# Editing a nanobody against a fungal RING-type E3 ubiquitin transferase

The target is a RING-type E3 ubiquitin transferase from *Syncephalis pseudoplumigaleata*, possibly just one domain of it, and the binder is a 126-residue nanobody. Every structure and outcome here is a computer prediction, not a measurement.

Target sequence: MTSSAGAADAHNQADSHKRRGNELYTAQRYEDAIREYSTAIIQNPRVIAYYTNRALCYQKLEAYAAMEQDCRRAIEIDQHSGK

Starting nanobody: QVQLVESGGGLVQAGGSLRLSCAASGRTSSIFAMGWFRQAQGKEREFVATILWAGGSTYYTNSVKGRFTISRDDATNTVYLQMNSLKPEDTAIYYCAANDGFGVTSFRNPDDYNYWGQGTQVTVSS

The two are predicted to dock like this:
Amino acid sequence: MTSSAGAADAHNQADSHKRRGNELYTAQRYEDAIREYSTAIIQNPRVIAYYTNRALCYQKLEAYAAMEQDCRRAIEIDQHSGK
Amino acid sequence: QVQLVESGGGLVQAGGSLRLSCAASGRTSSIFAMGWFRQAQGKEREFVATILWAGGSTYYTNSVKGRFTISRDDATNTVYLQMNSLKPEDTAIYYCAANDGFGVTSFRNPDDYNYWGQGTQVTVSS
Repeated sequence: MTSSAGAADAHNQADSHKRRGNELYTAQRYEDAIREYSTAIIQNPRVIAYYTNRALCYQKLEAYAAMEQDCRRAIEIDQHSGK
Repeated sequence: QVQLVESGGGLVQAGGSLRLSCAASGRTSSIFAMGWFRQAQGKEREFVATILWAGGSTYYTNSVKGRFTISRDDATNTVYLQMNSLKPEDTAIYYCAANDGFGVTSFRNPDDYNYWGQGTQVTVSS
């Protein structure tokens, strides 16, 4: 999937999607924000913030099962980080 | 705003048990995770345990796994830390902490927690 240079590009793209998701979340456009955070996750799947931000969107939409899945994923990532 | 109040600290002999409580009040609907940090004299504040509000997922530092259990009571917005098989190295001020979940980089990082209690002393004598 990625070389070292390709991973850096994917990381930059993922952060752009997170920033867009944050703007949409602030505008209370939660379904749109979820799409952006989901794209960020595809591009960089080991970033806790993408899952916690998406979980907050699911919370606002009362989609509690999806929220719980994202919470479990965030914990699992944190448990396996070197620090 | 969220206010956190700890209780349950004290002096206990090695091998003993204590249960810490942390009651949250205020804008408690904004809480995403609550947990415990501890600070021994002369050391940096370190992560002990956290529980995520949705689904109740828990996470512990390795040195307390199997001895400490974090739990919560939804009705009272209270988090508990049951500490069993206590050792002298568990001696510390224990702080309750909470975050709103937005932008969290690690549940082990105290900088990712927005709200803090005043702390409760736990002393384990040998």

Residues are numbered sequentially along each chain, not by an antibody scheme.

The starting design sets all three of its CDR loops against a helical face of the target. In CDR1, Phe32 rests on the target's Thr52, Ala55, Leu56, Met67 and Cys71. In CDR2, Leu52, Ala54 and Tyr59 cover a surface running from the target's Met67 to Gln79. CDR3, from Gly101 to Arg108, combines aromatic packing with hydrogen bonds to the target's Ala49, Thr52, Asn53, Asp78 and Ser81. Each mutant is built on the best design so far and compared with it.

## 1. p.Thr58Ile

Thr58, in CDR2, only grazes the target's Ile75 and Gln79. The mutant outperforms the starting design in silico and becomes the best design so far. Ile58 itself merely brushes Ile75, while the binder's Phe107 gains packing on the target's Thr52 and its Phe32 loses the target's Met67. Any benefit may be indirect, through a small shift in how the loops sit.

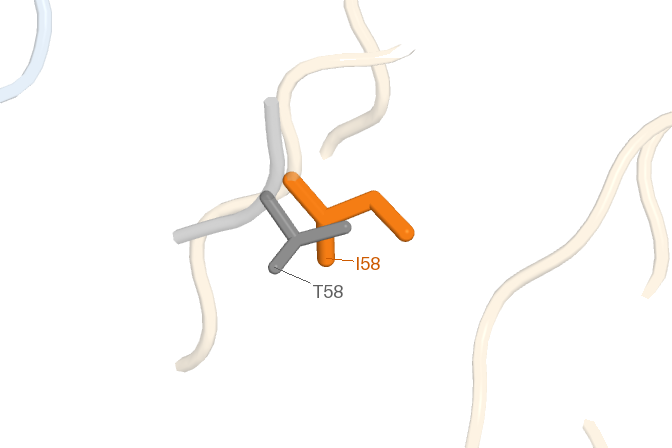
The p.Thr58Ile site, with no target residue near enough to draw; close-ups show the old side chain in gray, the new one in orange and target residues in blue. Dashes in these pictures mark polar contacts in a single prediction; the discussion ignores those that don't recur across predictions.

## 2. p.Phe102Pro

Phe102, in CDR3, lies against the target's Asn22, Tyr25, Asn53 and Leu56. Proline here is predicted to destabilize the complex severely. No reliable binding arrangement emerges, probably because proline both removes a broad aromatic surface and constrains the loop's backbone.

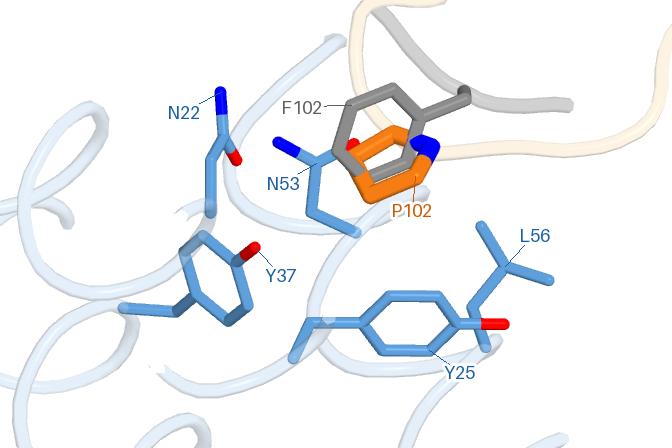
The p.Phe102Pro edit beside the target's Asn22, Tyr25, Tyr37, Asn53 and Leu56.

## 3. p.Ser57Lys

Ser57, in CDR2, makes glancing contact with the target's Cys71, Arg72 and Ile75. The mutant is expected to be a far weaker binder and cannot be placed on the target with confidence. A long, positive lysine may be crowded here or repelled by Arg72.

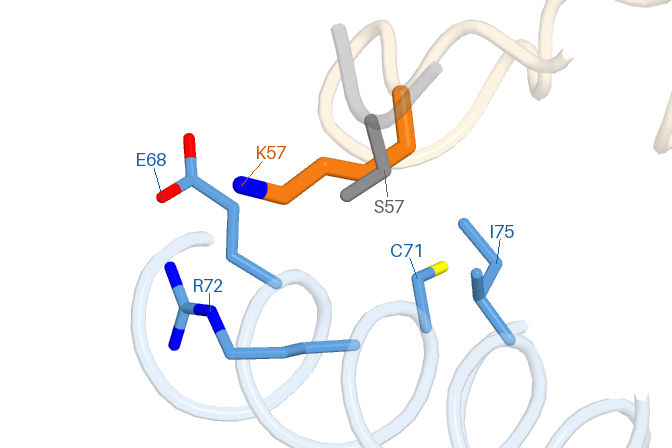
The p.Ser57Lys edit with the target's Glu68, Cys71, Arg72 and Ile75.

## 4. p.Gly103Asn

Gly103, in CDR3, hydrogen-bonds through its backbone to the target's Asn53. The edit is expected to enhance affinity greatly and is carried forward. Asn103 keeps that bond and adds side-chain hydrogen bonds to the target's Asn22 and Asn53. An amide can both donate and accept hydrogen bonds, which likely makes it a good partner for these asparagines.

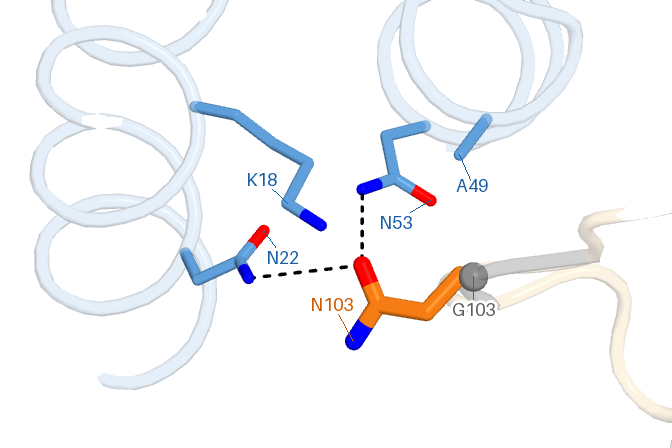
The p.Gly103Asn edit among the target's Lys18, Asn22, Ala49 and Asn53.

## 5. p.Phe102Ile

This edit puts a branched aliphatic side chain in place of the ring that covers the target's Asn22, Tyr25, Asn53 and Leu56. The mutant underperforms by a wide margin in silico. Ile102 only skims Asn53 and Leu56. Together with the proline result, this suggests that the site needs the ring's reach and flat shape as well as hydrophobicity.

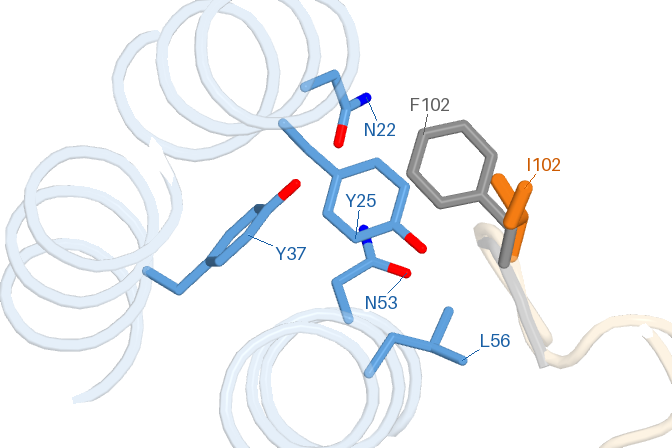
The p.Phe102Ile edit facing the target's Asn22, Tyr25, Tyr37, Asn53 and Leu56.

## 6. p.Ser29Arg

Ser29, in CDR1, has no lasting contact with the target. Predicted affinity is essentially unchanged, and the edit is not kept. Arg29 just reaches the target's Gln59, apparently too loosely to matter.

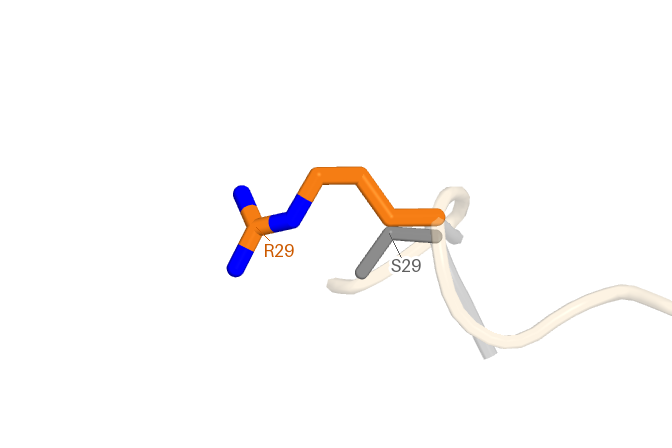
The p.Ser29Arg site, with no target residue within drawing range.

## 7. p.Gly55Pro + p.Gly101Ala

Gly55, in CDR2, lightly touches the target's Glu68, and the backbone of Gly101, in CDR3, hydrogen-bonds to the target's Thr52. Together the edits are predicted to destabilize the complex strongly. Pro55 stays in marginal contact with Glu68, while Ala101 keeps the bond and adds packing on the target's Leu56. These contacts do not explain the loss. Replacing either glycine could strain its loop, but the two effects cannot be separated.

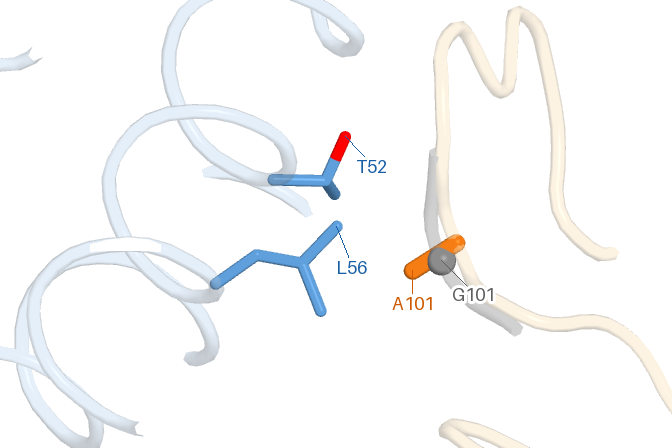
The p.Gly101Ala edit next to the target's Thr52 and Leu56.

## 8. p.Gly55Pro + p.Arg108Gly

Gly55 sits at the edge of the target's Glu68. Arg108, in CDR3, forms a salt bridge with the target's Asp78, hydrogen-bonds to Ser81 and the Lys83 backbone, and leans on Lys83. A weaker binder is expected from this pair. Pro55 now packs against the target's Glu68 and Cys71, but Gly108 hardly meets Asp78. Losing the arginine's polar network is a plausible cause, though the proline may contribute.

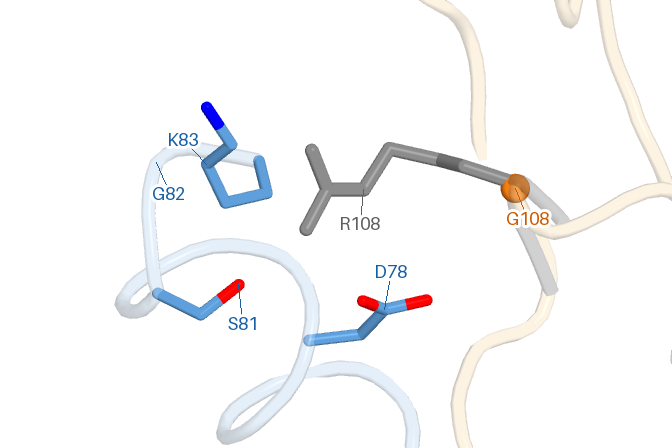
The p.Arg108Gly edit with the target's Asp78, Ser81, Gly82 and Lys83.

## 9. p.Gly101Gln

Gly101, whose backbone bonds to the target's Thr52, receives a long polar side chain. This is expected to reduce affinity sharply. Gln101 holds no stable contact, the binder's Phe102 comes away from the target's Asn22, and its Tyr59 loses a hydrogen bond to the target's Asp78 backbone. Such scattered losses suggest that the nanobody shifts to make room.

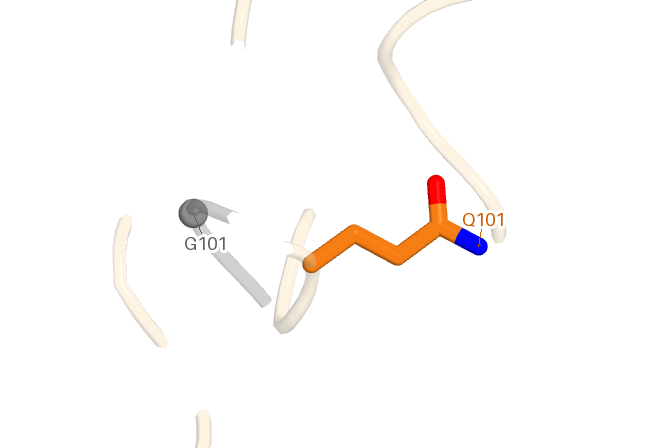
The p.Gly101Gln site, with the old binder overlaid on the new pose and no target residue near enough to draw.

## 10. p.Phe107Thr

Phe107, in CDR3, packs against the target's Thr52 and Ile75, and its backbone hydrogen-bonds to Asp78. In silico, the mutant underperforms heavily. Thr107 makes a hydrogen bond to Asp78 but gives up the packing. The binder's Phe32 also loses the target's Ala55 and Leu56, and its Leu52 loses the target's Cys71, so the ring may help seat the neighboring loops.

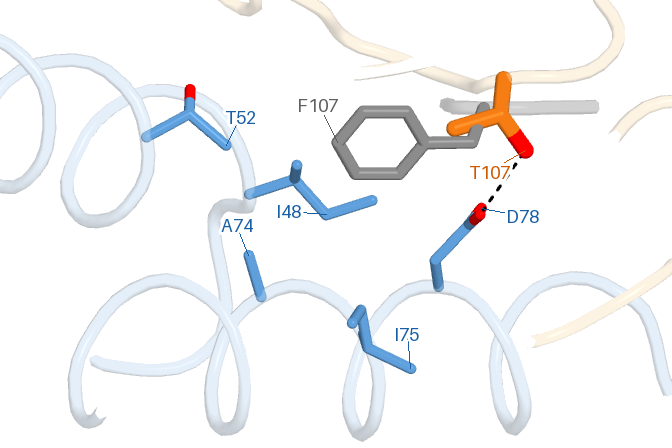
The p.Phe107Thr edit among the target's Ile48, Thr52, Ala74, Ile75 and Asp78.

## 11. p.Phe102Pro + p.Arg108Tyr

These edits replace the ring lying on the target's Asn22, Tyr25, Asn53 and Leu56, and the arginine engaging its Asp78, Ser81 and Lys83. The mutant is expected to be a much weaker binder. It finds no dependable pose, but p.Phe102Pro does the same alone, so little can be learned about Tyr108.

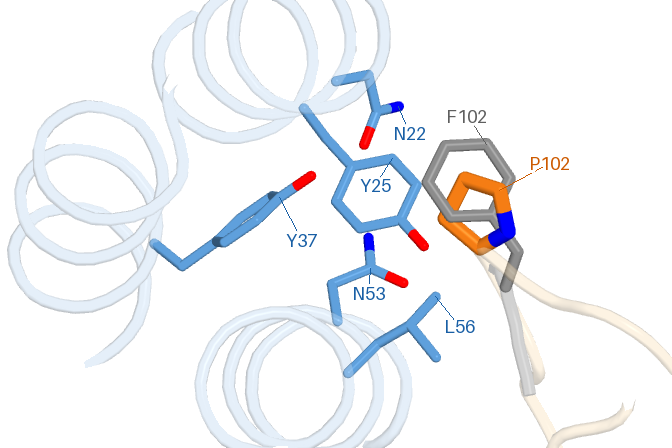
The p.Phe102Pro edit of this pair, with the target's Asn22, Tyr25, Tyr37, Asn53 and Leu56.

## 12. p.Phe107Tyr

Here a hydroxyl is added to Phe107, which rests on the target's Thr52 and Ile75 and bonds through its backbone to Asp78. The edit is predicted to destabilize the complex greatly. Tyr107 retains those contacts, but the binder's Phe32 trades the target's Thr52 for Gln59, and its Tyr59 loses the bond to the target's Asp78 backbone. The site may be closely fitted to phenylalanine, with threonine too small and tyrosine too long or polar.

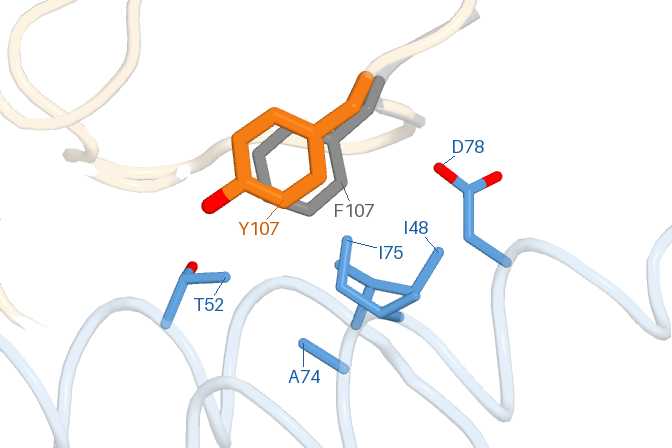
The p.Phe107Tyr edit with the target's Ile48, Thr52, Ala74, Ile75 and Asp78.

## 13. p.Ile58Val + p.Tyr59Leu

In CDR2, Ile58 brushes the target's Ile75 and Gln79, while Tyr59 packs on Ile75, Asp78 and Gln79 and hydrogen-bonds to the Asp78 backbone. The pair is predicted to stabilize the complex, and this mutant becomes the best design so far. Leu59 keeps the packing without that bond, and the Val58 backbone now bonds to Gln79. The binder's Ser57 settles onto Ile75, although its Arg108 lets go of the target's Ser81. Smaller side chains may let CDR2 sit closer, but neither edit can be credited alone.

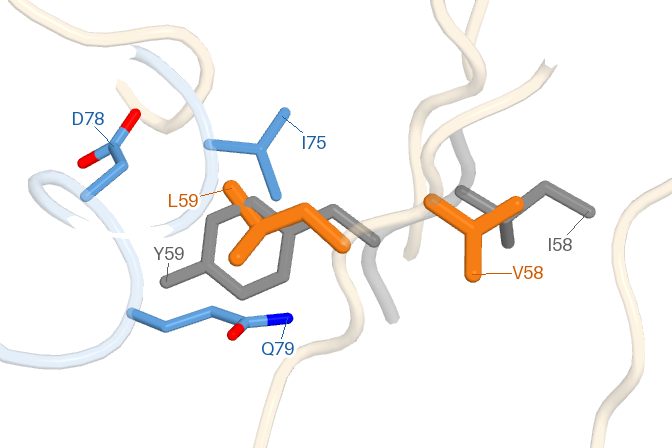
The p.Ile58Val + p.Tyr59Leu edits beside the target's Ile75, Asp78 and Gln79.

## 14. p.Gly101Thr

Threonine brings a short, branched side chain to the glycine that bonds to the target's Thr52. A large reduction in affinity is expected. Thr101 lacks that bond and only grazes the target's Leu56. The binder's Ala54 gains the target's Glu68, while its Val58 loses the bond to the target's Gln79, again suggesting a displaced nanobody.

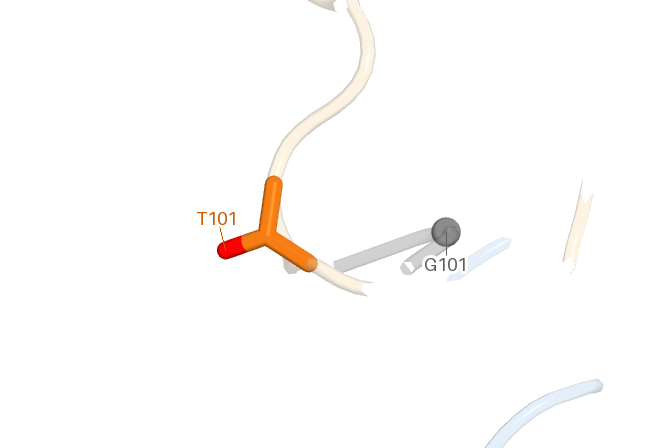
The p.Gly101Thr site, with the old binder superimposed on the new pose and no target residue in drawing range.

## 15. p.Gly101Phe

The same glycine, with its backbone bond to the target's Thr52, now becomes aromatic. The mutant underperforms markedly in silico. The bond disappears, and Phe101 scarcely contacts the target's Leu56. Since polar, branched and aromatic replacements fare alike, this position probably needs glycine's small size or backbone freedom.

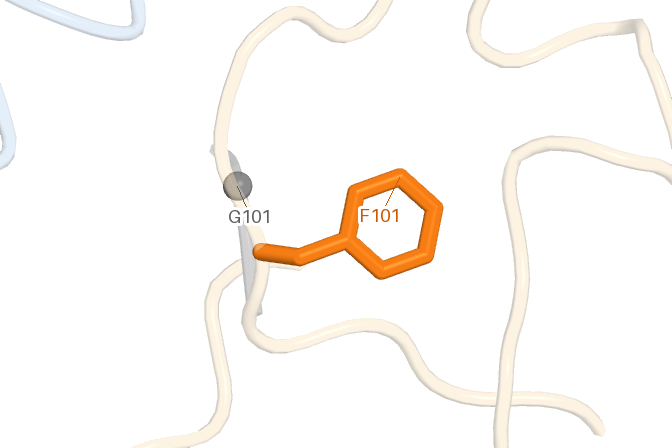
The p.Gly101Phe site, with the old binder laid over the new pose and no target residue close enough to show.

## 16. p.Phe32Ala

Phe32, in CDR1, spans the target's Thr52, Ala55, Leu56, Met67 and Cys71. With alanine there, the nanobody is expected to be a far weaker binder. Ala32 makes no persistent contact, presumably because a methyl group cannot cover this largely nonpolar patch.

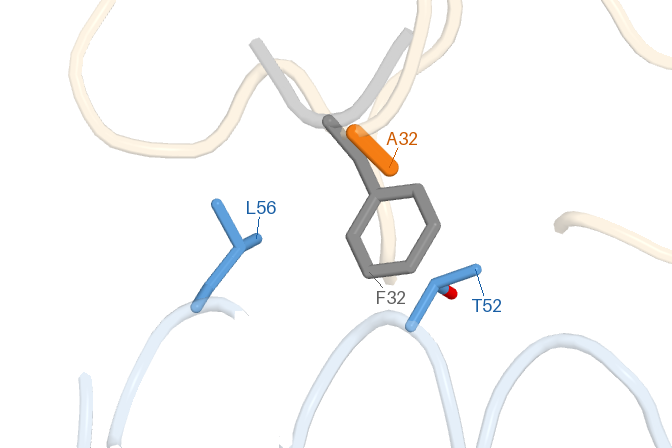
The p.Phe32Ala edit near the target's Thr52 and Leu56, with the old binder overlaid on the new pose.

## 17. p.Ser106Thr

Ser106, in CDR3, hydrogen-bonds to the target's Asp78. The mutant performs about as well in silico as the best design so far, which stays in place. Thr106 makes the same bond, suggesting that the hydroxyl does the work and the extra methyl is simply tolerated.

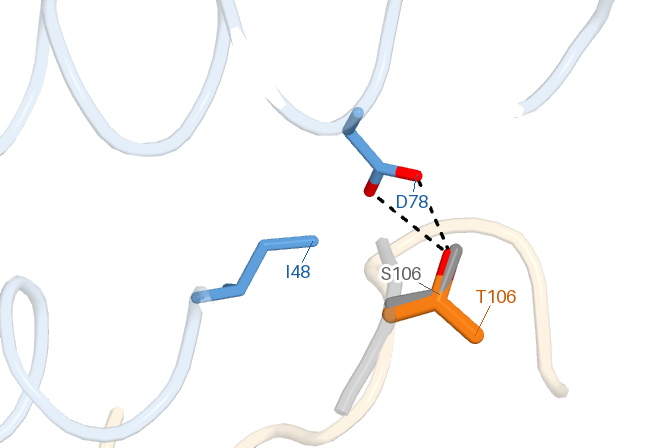
The p.Ser106Thr edit with the target's Ile48 and Asp78.

## What this target wants from a binder

The best design overall is mutant 13, which differs from the start by p.Thr58Val + p.Tyr59Leu + p.Gly103Asn. Its interface is modelled with confidence, and it is expected to be a much stronger binder than the starting nanobody.

Final nanobody: QVQLVESGGGLVQAGGSLRLSCAASGRTSSIFAMGWFRQAQGKEREFVATILWAGGSVLYTNSVKGRFTISRDDATNTVYLQMNSLKPEDTAIYYCAANDGFNVTSFRNPDDYNYWGQGTQVTVSS

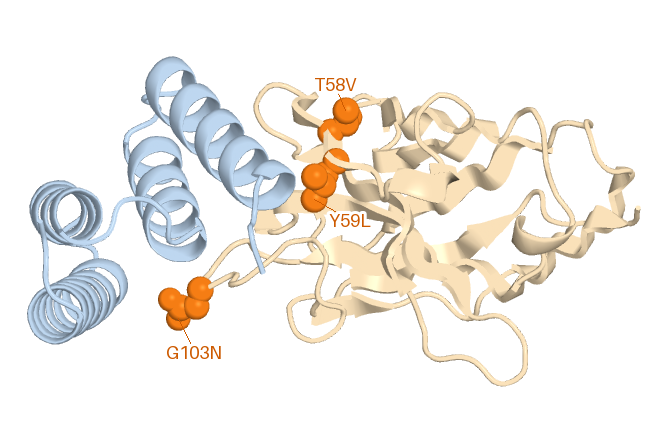
The whole final complex, with the target in pale blue, the binder in pale orange and the side chains that differ from the start as orange spheres.

The predictions favor phenylalanine at binder positions 32, 102 and 107. Phe32 covers the target's patch around Leu56, Met67 and Cys71, Phe102 reaches from its Tyr25 to Leu56, and Phe107 bridges its Thr52 and Ile75.

Around these rings, they favor well-matched polar groups. Asparagine at binder position 103, pairing with the target's Asn22 and Asn53, gives the largest predicted gain. The target's Asp78 is served by a serine or threonine hydroxyl at position 106 and probably by arginine at 108, although that residue is never edited alone. Glycine at 101 keeps the backbone within bonding distance of the target's Thr52. In CDR2, Val58 and Leu59 together suit the surface around the target's Ile75 and Gln79.

The predictions argue against bulk at binder position 101, lysine at 57, proline at 102, shrinking any of the three rings, and even a hydroxyl added to Phe107. Both mutants with proline at 55 also lose ground, though each carries another edit.